# Nanobody substitutions against dehydratase GME11372

The target is dehydratase GME11372 from Pestalotiopsis microspora.

Target sequence: MSSQPAADDVIGCLAAVYDWAESFDTKDWDRLRTVLAPTMRIDYTQVMGKIWESMPADDFIPLASDPKFLGNPLLKTQHFIGASKWEKTSDDEITGRHQVRVAHQRYADSGMKEVAKKGHAHGGATTWFKRVDGVWKFAGLCPDIRWSEYNYDEMFGEN

Starting nanobody, numbered sequentially along the chain: EVQLLESGGGLVQPGGSLRLSCAASGFTFNNALMSWVRQAPGKGPEWVSGIPGRFGIKYYADSVQGRFTISRDNSKNTLYLQMNSLRAEDTAVYYCARQSLDGTSPYYTVDEIDSRGQGTLVTVSS

Here is the predicted structure of the unmutated complex.
């Protein structure tokens, strides 16, 4: 039976999800490595049509940083994490449920002045956290996009 | 039960365009990860492009990026590939494919296709 986590556990998970979002938004893949648990559950059914039940973090980072995805230098994002609920599923495991909005803006060229496309996703997400050597680490996510606006379906890839 | 039927292939000059279609039946199309795969004469299969169900990211092989556009119409259970600026190297049989959800690779590959159609031939020749 799940339970409500202690306040210090929640603070740790908040720090981990903040660092995850900030790593994506600033394309700081070294920072991302420091926040990830060694293995992750990645449910990208909506985004990539795939589920990985136990993906090594070293495989996740190239997936996220792919230039056709978040690694595109012409793409700016903001992963905005809103209100959250937390559930402790074991002594070392926490699940988060969040409101999420992600803004996306892609520029025409490296001058980063002319906006080529914009598109935004709105909804929620489930996140997973594992305690590793006393520190809560980000251990996976499942986006739950409920609606999108503008050119969201054209934000990724090179078109 | 799964049926994928490609159409729209033909002979076209370099620089020309073609639009391929794939009619799908026998499965829940709206959530399926769909792709186009091609096989040139004497070569192994090459993954071309992929598209997930609703809110997904369109992906393209480097060899076709900027020239090909994948799309789908979930109300018609139909997958499309718009091919522009065609080159002789694009000559191949093009297959509509459904990708396995249970793949172990973080990349789209031909090895993770669980169903494909019979193909439609595209010939690019002057």
């Amino acid at each position: 039976m799940s339970s409500q986590p202690a306040a210090d556990d929640v603070i740790g998970c908040l720090a981990a999800v903040y660092d995850w979002a900030e790593s994506f938004d600033t394309k700081d893949w070294d920072r991302l490595r420091t926040v990830l648990a060694p293995t992750m559950r990645i449910d990208y059914t909506q985004v990539m049509g795939k589920i990985w039940e136990s993906m090594p973090a070293d495989d996740f980072i190239p997936l996220a940083s792919d230039p056709k995805f978040l690694g595109n230098p012409l793409l700016k994002t903001q992963h905005f994490i809103g209100a959250s609920k937390w559930e402790k599923t074991s002594d070392d495991e926490i699940t988060g449920r969040h409101q999420v909005r992600v803004a996306h803006q892609r520029y025409a060229d490296s001058g980063m002045k002319e906006v080529a496309k914009k598109g935004h996703a709105h909804g929620g997400a489930t996140t997973w956290f594992k305690r590793v050597d006393g520190v809560w680490k980000f251990a996976g996510l499942c986006p739950d996009i409920r609606w999108s606006e503008y050119n969201y379906d054209e934000m990724f890839g090179e078109n | 039960e799964v049926q994928l039927l490609e159409s729209g292939g033909g002979l076209v000059q370099p620089g020309g365009s073609l639009r391929l279609s794939c009619a799908a039946s026998g499965f829940t199309f709206n959530n399926a990860l769909m792709s186009w795969v091609r096989q040139a004469p004497g070569k192994g299969p090459e993954w071309v492009s992929g598209i997930p169900g609703r809110f997904g990211i369109k992906y393209y092989a480097d060899s076709v990026q900027g020239r090909f556009t994948i799309s789908r119409d979930n109300s018609k259970n139909t997958l499309y590939l718009q091919m522009n600026s065609l080159r002789a190297e694009d000559t191949a049989v093009y297959y509509c494919a459904r990708q396995s959800l249970d793949g172990t690779s973080p990349y789209y590959t031909v090895d993770e296709i669980d169903s494909r159609g019979q193909g439609t031939l595209v010939t690019v020749s002057s």

All structures and effects of substitutions described here are computed predictions, not measurements.

## L33A and Q99E

Binder Leu33 in CDR1 rests against target Gly49 and Lys50, while binder Gln99 in CDR3 has no steady partner. What happens when they become alanine and glutamate?

Predicted affinity rises, and this design becomes the current lead. Ala33 still touches target Gly49, and Glu99 forms a salt bridge with target Lys50. The charge pairing is a likely contributor, though neither substitution is tested alone.

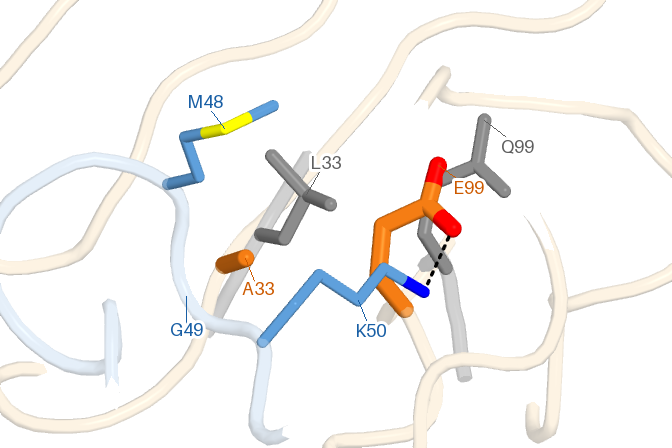
L33A and Q99E beside target Met48, Gly49 and Lys50, with old side chains gray, new ones orange and target residues blue. The close-ups each come from a single predicted structure, whose polar contacts are dashed; the text counts only contacts that most of the models share.

## T104V and Y108L

In CDR3, Thr104 grazes target Trp52, while binder Tyr108 lies against target Met48 and Lys50 and hydrogen-bonds to the Met48 backbone. How do valine and leucine compare?

Predicted affinity falls, so both are dropped. Val104 is as peripheral as the threonine, and Leu108 retains only target Lys50. Leucine has no hydroxyl to offer the target backbone, which may explain the loss.

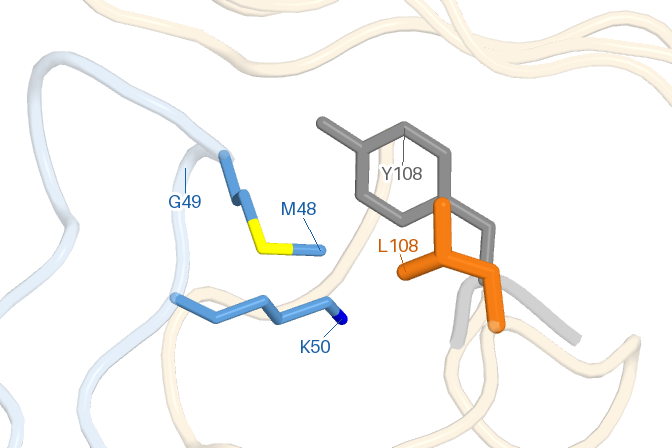
Y108L near target Met48, Gly49 and Lys50.

## F55A and L101A

Phe55 in CDR2 covers target Ile145, Arg146 and Trp147. Leu101 in CDR3 contacts target Lys50 and Ile51, sharing a backbone hydrogen bond with the latter. What if both become alanine?

The result is a fall in predicted affinity, and the current lead stands. In a shifted pose, Ala55 meets target Phe156 and binder Ala101 keeps only its backbone bond. Two smaller side chains probably bury less hydrophobic surface.

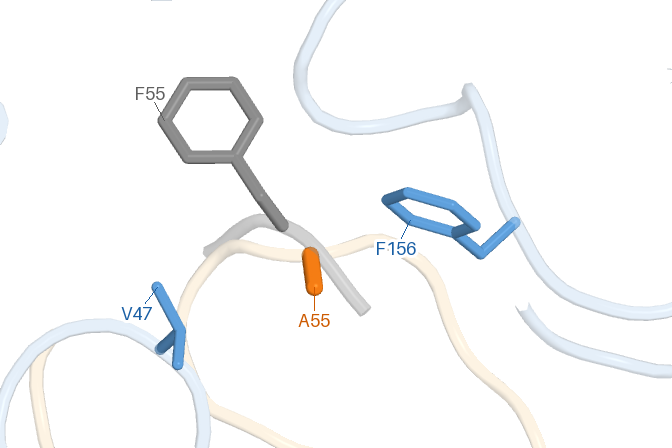
F55A near target Val47 and Phe156, with the old binder overlaid on the new pose.

## L101V and Y107F

Binder Leu101 lies against target Lys50 and Ile51, and Tyr107, also in CDR3, hydrogen-bonds to target Asp66. What follows from shortening the first and removing the second's hydroxyl?

Predicted affinity holds about steady, and neither substitution is kept. Val101 preserves the packing and backbone bond with target Ile51, while binder Phe107 only brushes target Asp66. The lost hydrogen bond may matter little, or be offset by a new one from binder Tyr59 to the target's Val47 backbone.

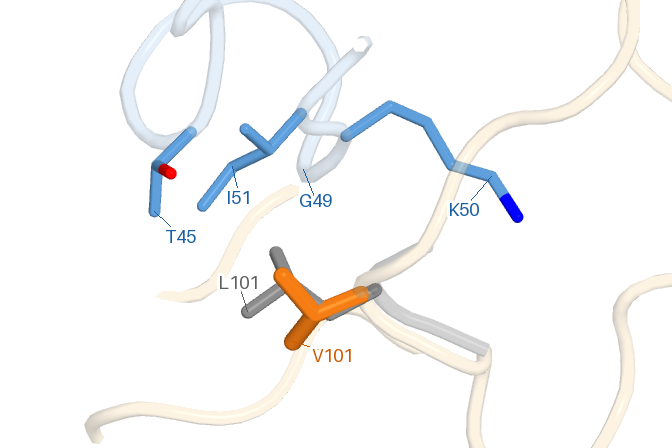
L101V beside target Thr45, Gly49, Lys50 and Ile51.

## A33N and K58W

Binder Ala33 touches target Gly49, and Lys58 in CDR2 forms a salt bridge with target Asp153. How does a design with asparagine and tryptophan fare?

A slight rise in predicted affinity makes it the current lead. Asn33 hydrogen-bonds to the backbone of target Met48 and Gly49, and binder Trp58 leans on target Glu158. The pose shifts, taking binder Phe55 from target Ile145 to Val47. The small gain could come from either substitution or from the rearrangement.

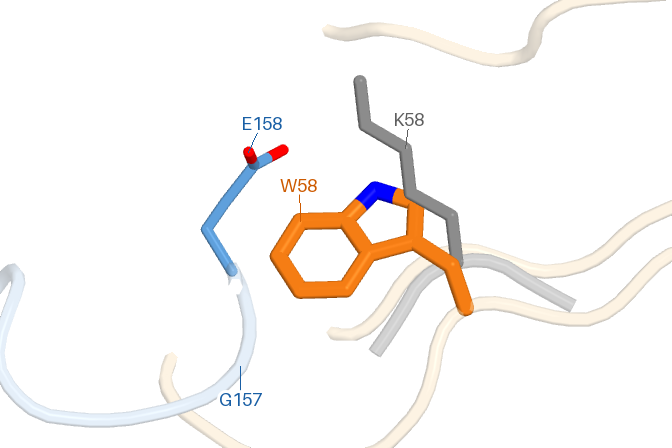
K58W near target Gly157 and Glu158, with the old binder overlaid on the new pose.

## N31E and N33A

In CDR1, Asn31 makes no lasting contact, while Asn33 bonds to the backbone of target Met48 and Gly49. What if the first becomes glutamate and the second returns to alanine?

Predicted affinity rises, and both carry forward. Glu31 rests on target Gln46 and makes a backbone hydrogen bond with Gly49, while binder Ala33 hardly reaches the target. Binder Gly53 and Arg54 gain backbone bonds to target Met48 and Val47, suggesting a closer fit along this loop.

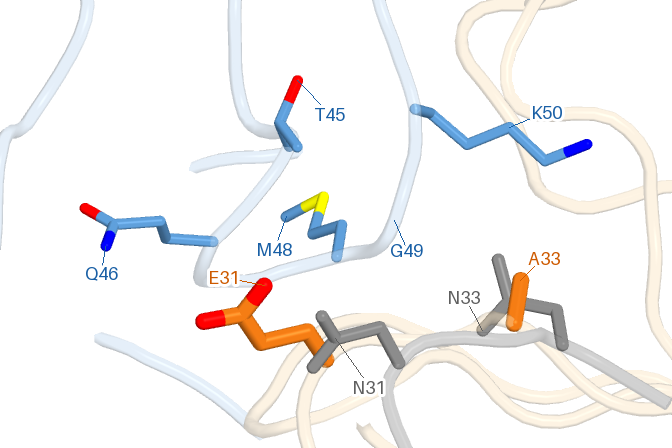
N31E and N33A beside target Thr45, Gln46, Met48, Gly49 and Lys50.

## R54V and Y107F

Arg54 in CDR2 forms a salt bridge with target Asp153, contacts Val47 and Tyr152, and bonds to the Gln46 and Val47 backbone. Binder Tyr107 now touches target Pro62. What do valine and phenylalanine do here?

Predicted affinity falls sharply, and the design is set aside. The binder shifts, leaving Val54 without a steady partner and Phe107 against target Pro62, Leu63 and Asp66. Y107F appeared earlier in a neutral pair, so losing the arginine is the likelier cause, though it is not isolated.

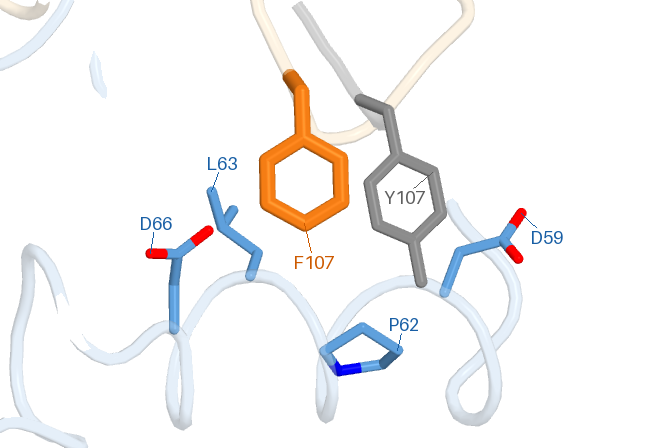
Y107F near target Asp59, Pro62, Leu63 and Asp66.

## L101H

Binder Leu101 now nestles among target Thr45, Gly49, Lys50 and Ile51. How does the more polar histidine compare?

There is little change in predicted affinity, so leucine stays. His101 keeps the backbone bond and most of the packing, and adds a hydrogen bond to target Thr45, while binder Glu31 loses its bond to target Gly49. The site seems to accept some polarity when packing is preserved.

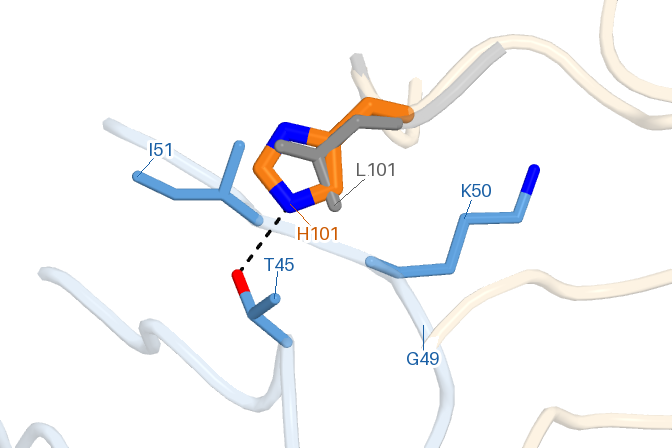
L101H among target Thr45, Gly49, Lys50 and Ile51.

## N30R

Asn30 in CDR1 only just reaches target Asp153. What is the effect of arginine?

Predicted affinity rises, and N30R joins the current lead. Arg30 forms a salt bridge with target Asp153, whose backbone also gains a hydrogen bond with binder framework residue Asn74. Arginine's length and positive charge probably turn a near miss into a useful pairing.

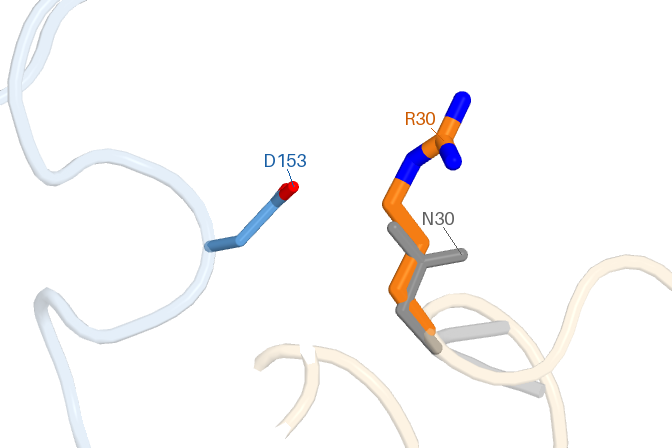
N30R beside target Asp153.

## G103M

Gly103 in CDR3 shares a backbone hydrogen bond with target Ile51. What happens when it acquires a methionine side chain?

Predicted affinity falls, and glycine is retained. Met103 keeps the bond and packs against target Lys50, Ile51 and Trp52, but the binder loses its Arg30 salt bridge and Gly53 backbone bond. The added bulk may nudge other parts of the interface out of place.

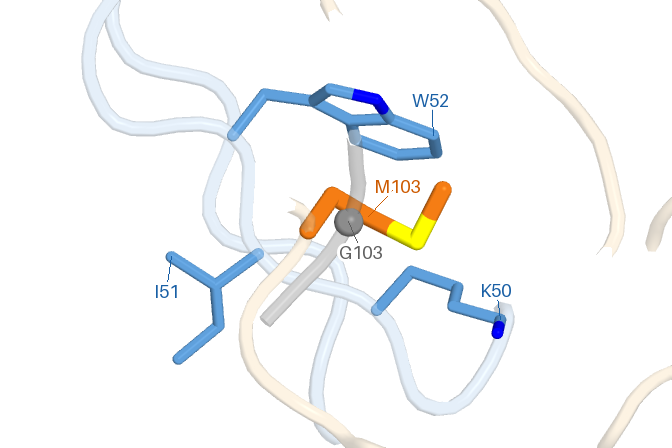
G103M near target Lys50, Ile51 and Trp52.

## F55W and E99D

Binder Phe55 sits among target Val47, Phe69 and Phe156, while binder Glu99 pairs with target Lys50. What comes of a larger ring and a shorter acid?

Together they lower predicted affinity and are discarded. Trp55 keeps its neighbors and adds a hydrogen bond to target Tyr152, but binder Asp99 loses the salt bridge. Aspartate may be too short to hold the lysine, although a cost from the larger ring cannot be excluded.

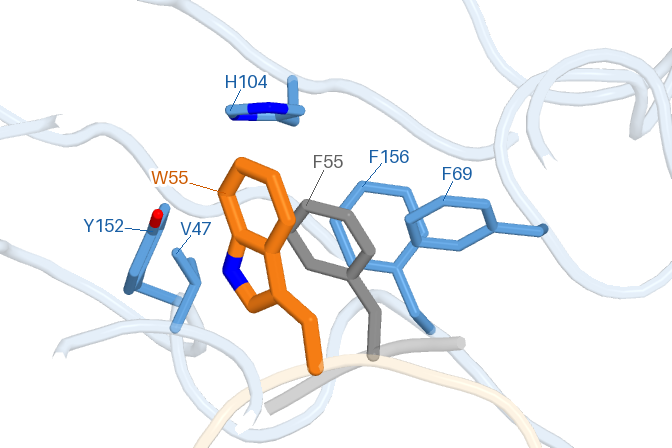
F55W among target Val47, Phe69, His104, Tyr152 and Phe156.

## E31Q

Binder Glu31 contacts target Gln46 and shares a backbone bond with Gly49. What does its uncharged counterpart, glutamine, change?

Predicted affinity falls, so glutamate remains. Gln31 makes the same contacts, which therefore do not explain the result. Elsewhere, binder Arg30 loses its salt bridge and Pro52 and Gly53 lose contacts with target Met48, so the effect may be indirect.

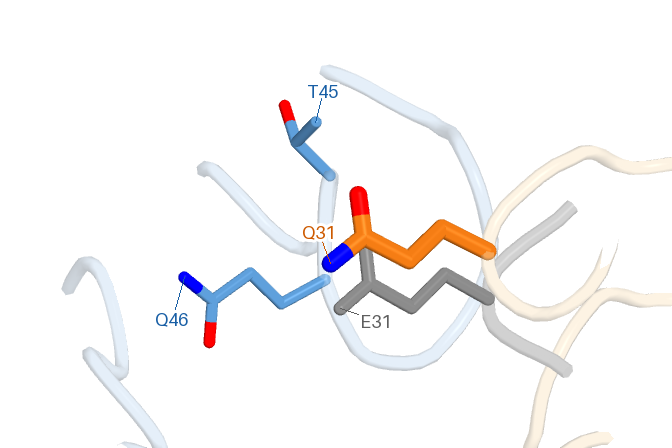
E31Q beside target Thr45 and Gln46.

## R54F and S100Q

Binder Arg54 links target Gln46 and Val47 with Tyr152 and Asp153, and the backbone of Ser100 in CDR3 bonds to target Lys50. How do phenylalanine and glutamine fare?

A large fall in predicted affinity leaves the current lead in place. Gln100 preserves its backbone bond. Phe54 still touches target Val47 and Tyr152 but loses the hydrogen bonds and salt bridge. As with valine, a nonpolar residue seems unable to replace arginine, though both designs carry a second substitution.

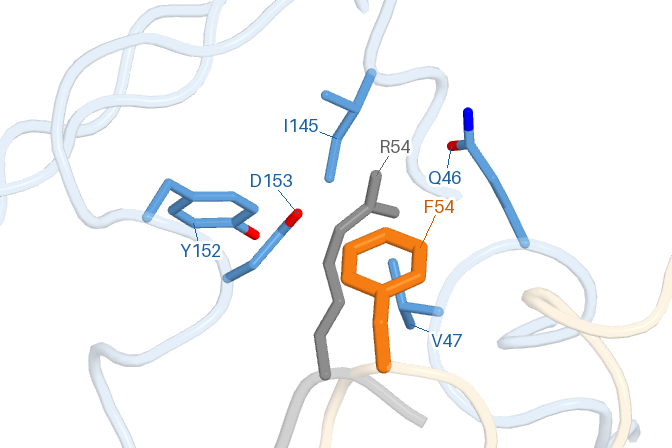
R54F near target Gln46, Val47, Ile145, Tyr152 and Asp153.

## P52S

Pro52 in CDR2 rests on target Met48. What if serine takes its place?

Predicted affinity rises, making this design the current lead. Ser52 keeps the same contact, while binder Phe55 also reaches target Met48 and binder Arg54 trades a hydrogen bond with target Gln46 for one with Ser148. Removing proline's backbone constraint may let these neighbors settle more favorably.

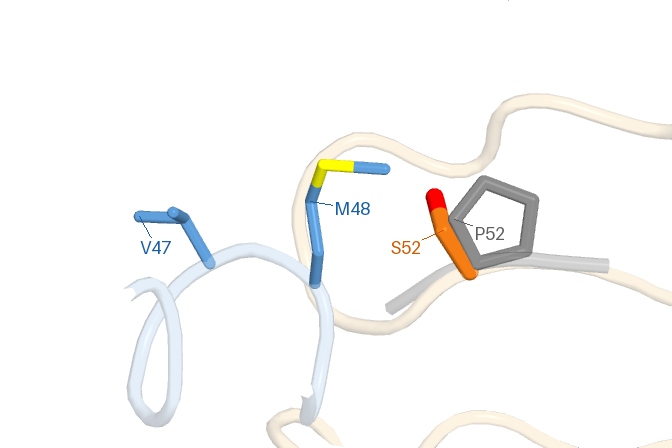
P52S beside target Val47 and Met48.

## E31V and S105F

Binder Glu31 engages target Gln46 and Gly49, whereas Ser105 in CDR3 skims target Trp52. What happens when both become hydrophobic?

The pair lowers predicted affinity and is not carried forward. Phe105 meets target Asp59, but binder Val31 makes only glancing contacts, and binder Arg54 and Phe55 lose their backbone bonds to target Val47. A looser fit along that loop plausibly outweighs the new packing.

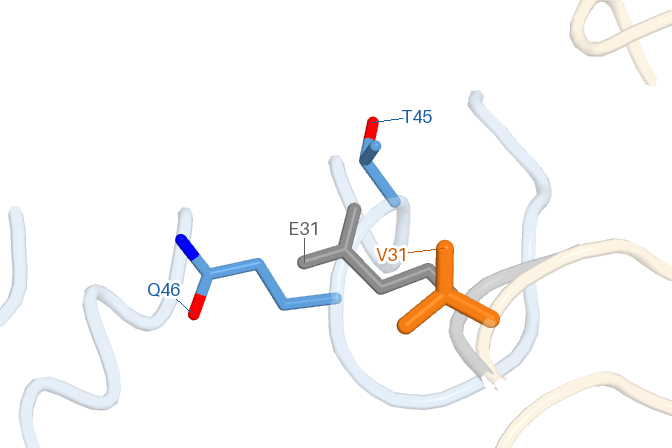
E31V near target Thr45 and Gln46.

## L101A

Binder Leu101 contacts target Thr45, Gly49, Lys50 and Ile51. What does alanine do as the sole substitution?

Predicted affinity falls, and leucine is kept. Ala101 retains only the backbone bond to target Ile51. Valine and histidine both preserved some packing in designs that held steady, so alanine is probably too small.

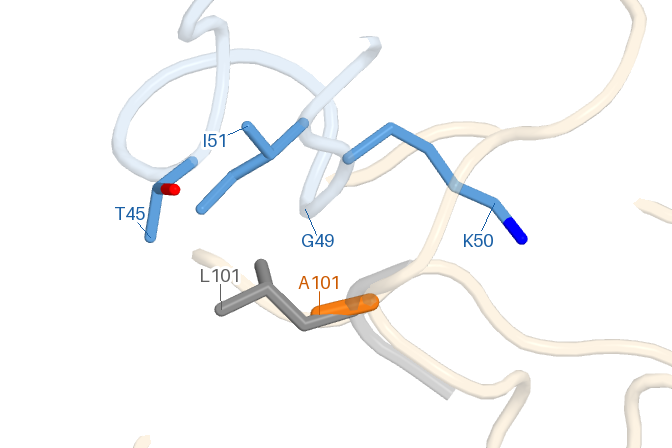
L101A beside target Thr45, Gly49, Lys50 and Ile51.

## What this target wants from a binder

The best design overall carries N30R, N31E, L33A, P52S, K58W and Q99E. Its predicted affinity is far above that of the start, and its interface is modelled with confidence.

Final sequence: EVQLLESGGGLVQPGGSLRLSCAASGFTFREAAMSWVRQAPGKGPEWVSGISGRFGIWYYADSVQGRFTISRDNSKNTLYLQMNSLRAEDTAVYYCARESLDGTSPYYTVDEIDSRGQGTLVTVSS

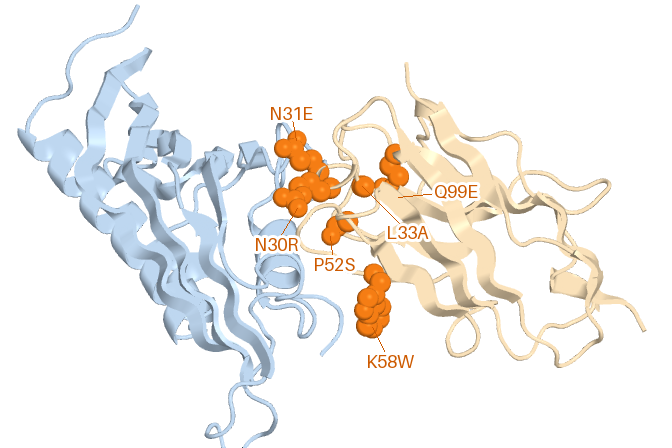
The final complex, with the target pale blue, the binder pale orange and side chains that differ from the start as orange spheres.

The predictions favor a binder that follows the target loop from Val47 to Ile51, using backbone hydrogen bonds from binder positions 31, 53, 54, 55, 100, 101 and 103. Complementary charges flank these bonds: binder Arg30 and Arg54 pair with target Asp153, and binder Glu99 with target Lys50.

For packing, they favor binder Phe55 against target Tyr44, Val47, Met48, Phe69 and Phe156, with binder Ile57 and Trp58 beside target Lys68. They also prefer a side chain larger than alanine at binder position 101, glutamate at 31, serine over proline at 52, and glycine over methionine at 103.

Designs that put a nonpolar residue in place of binder Arg54 lose the most predicted affinity. Other paired substitutions argue more tentatively against shortening binder Glu99, trimming Phe55 or replacing Tyr108 with leucine. Extra local packing is not favored when it comes at the cost of the backbone bonds and salt bridges.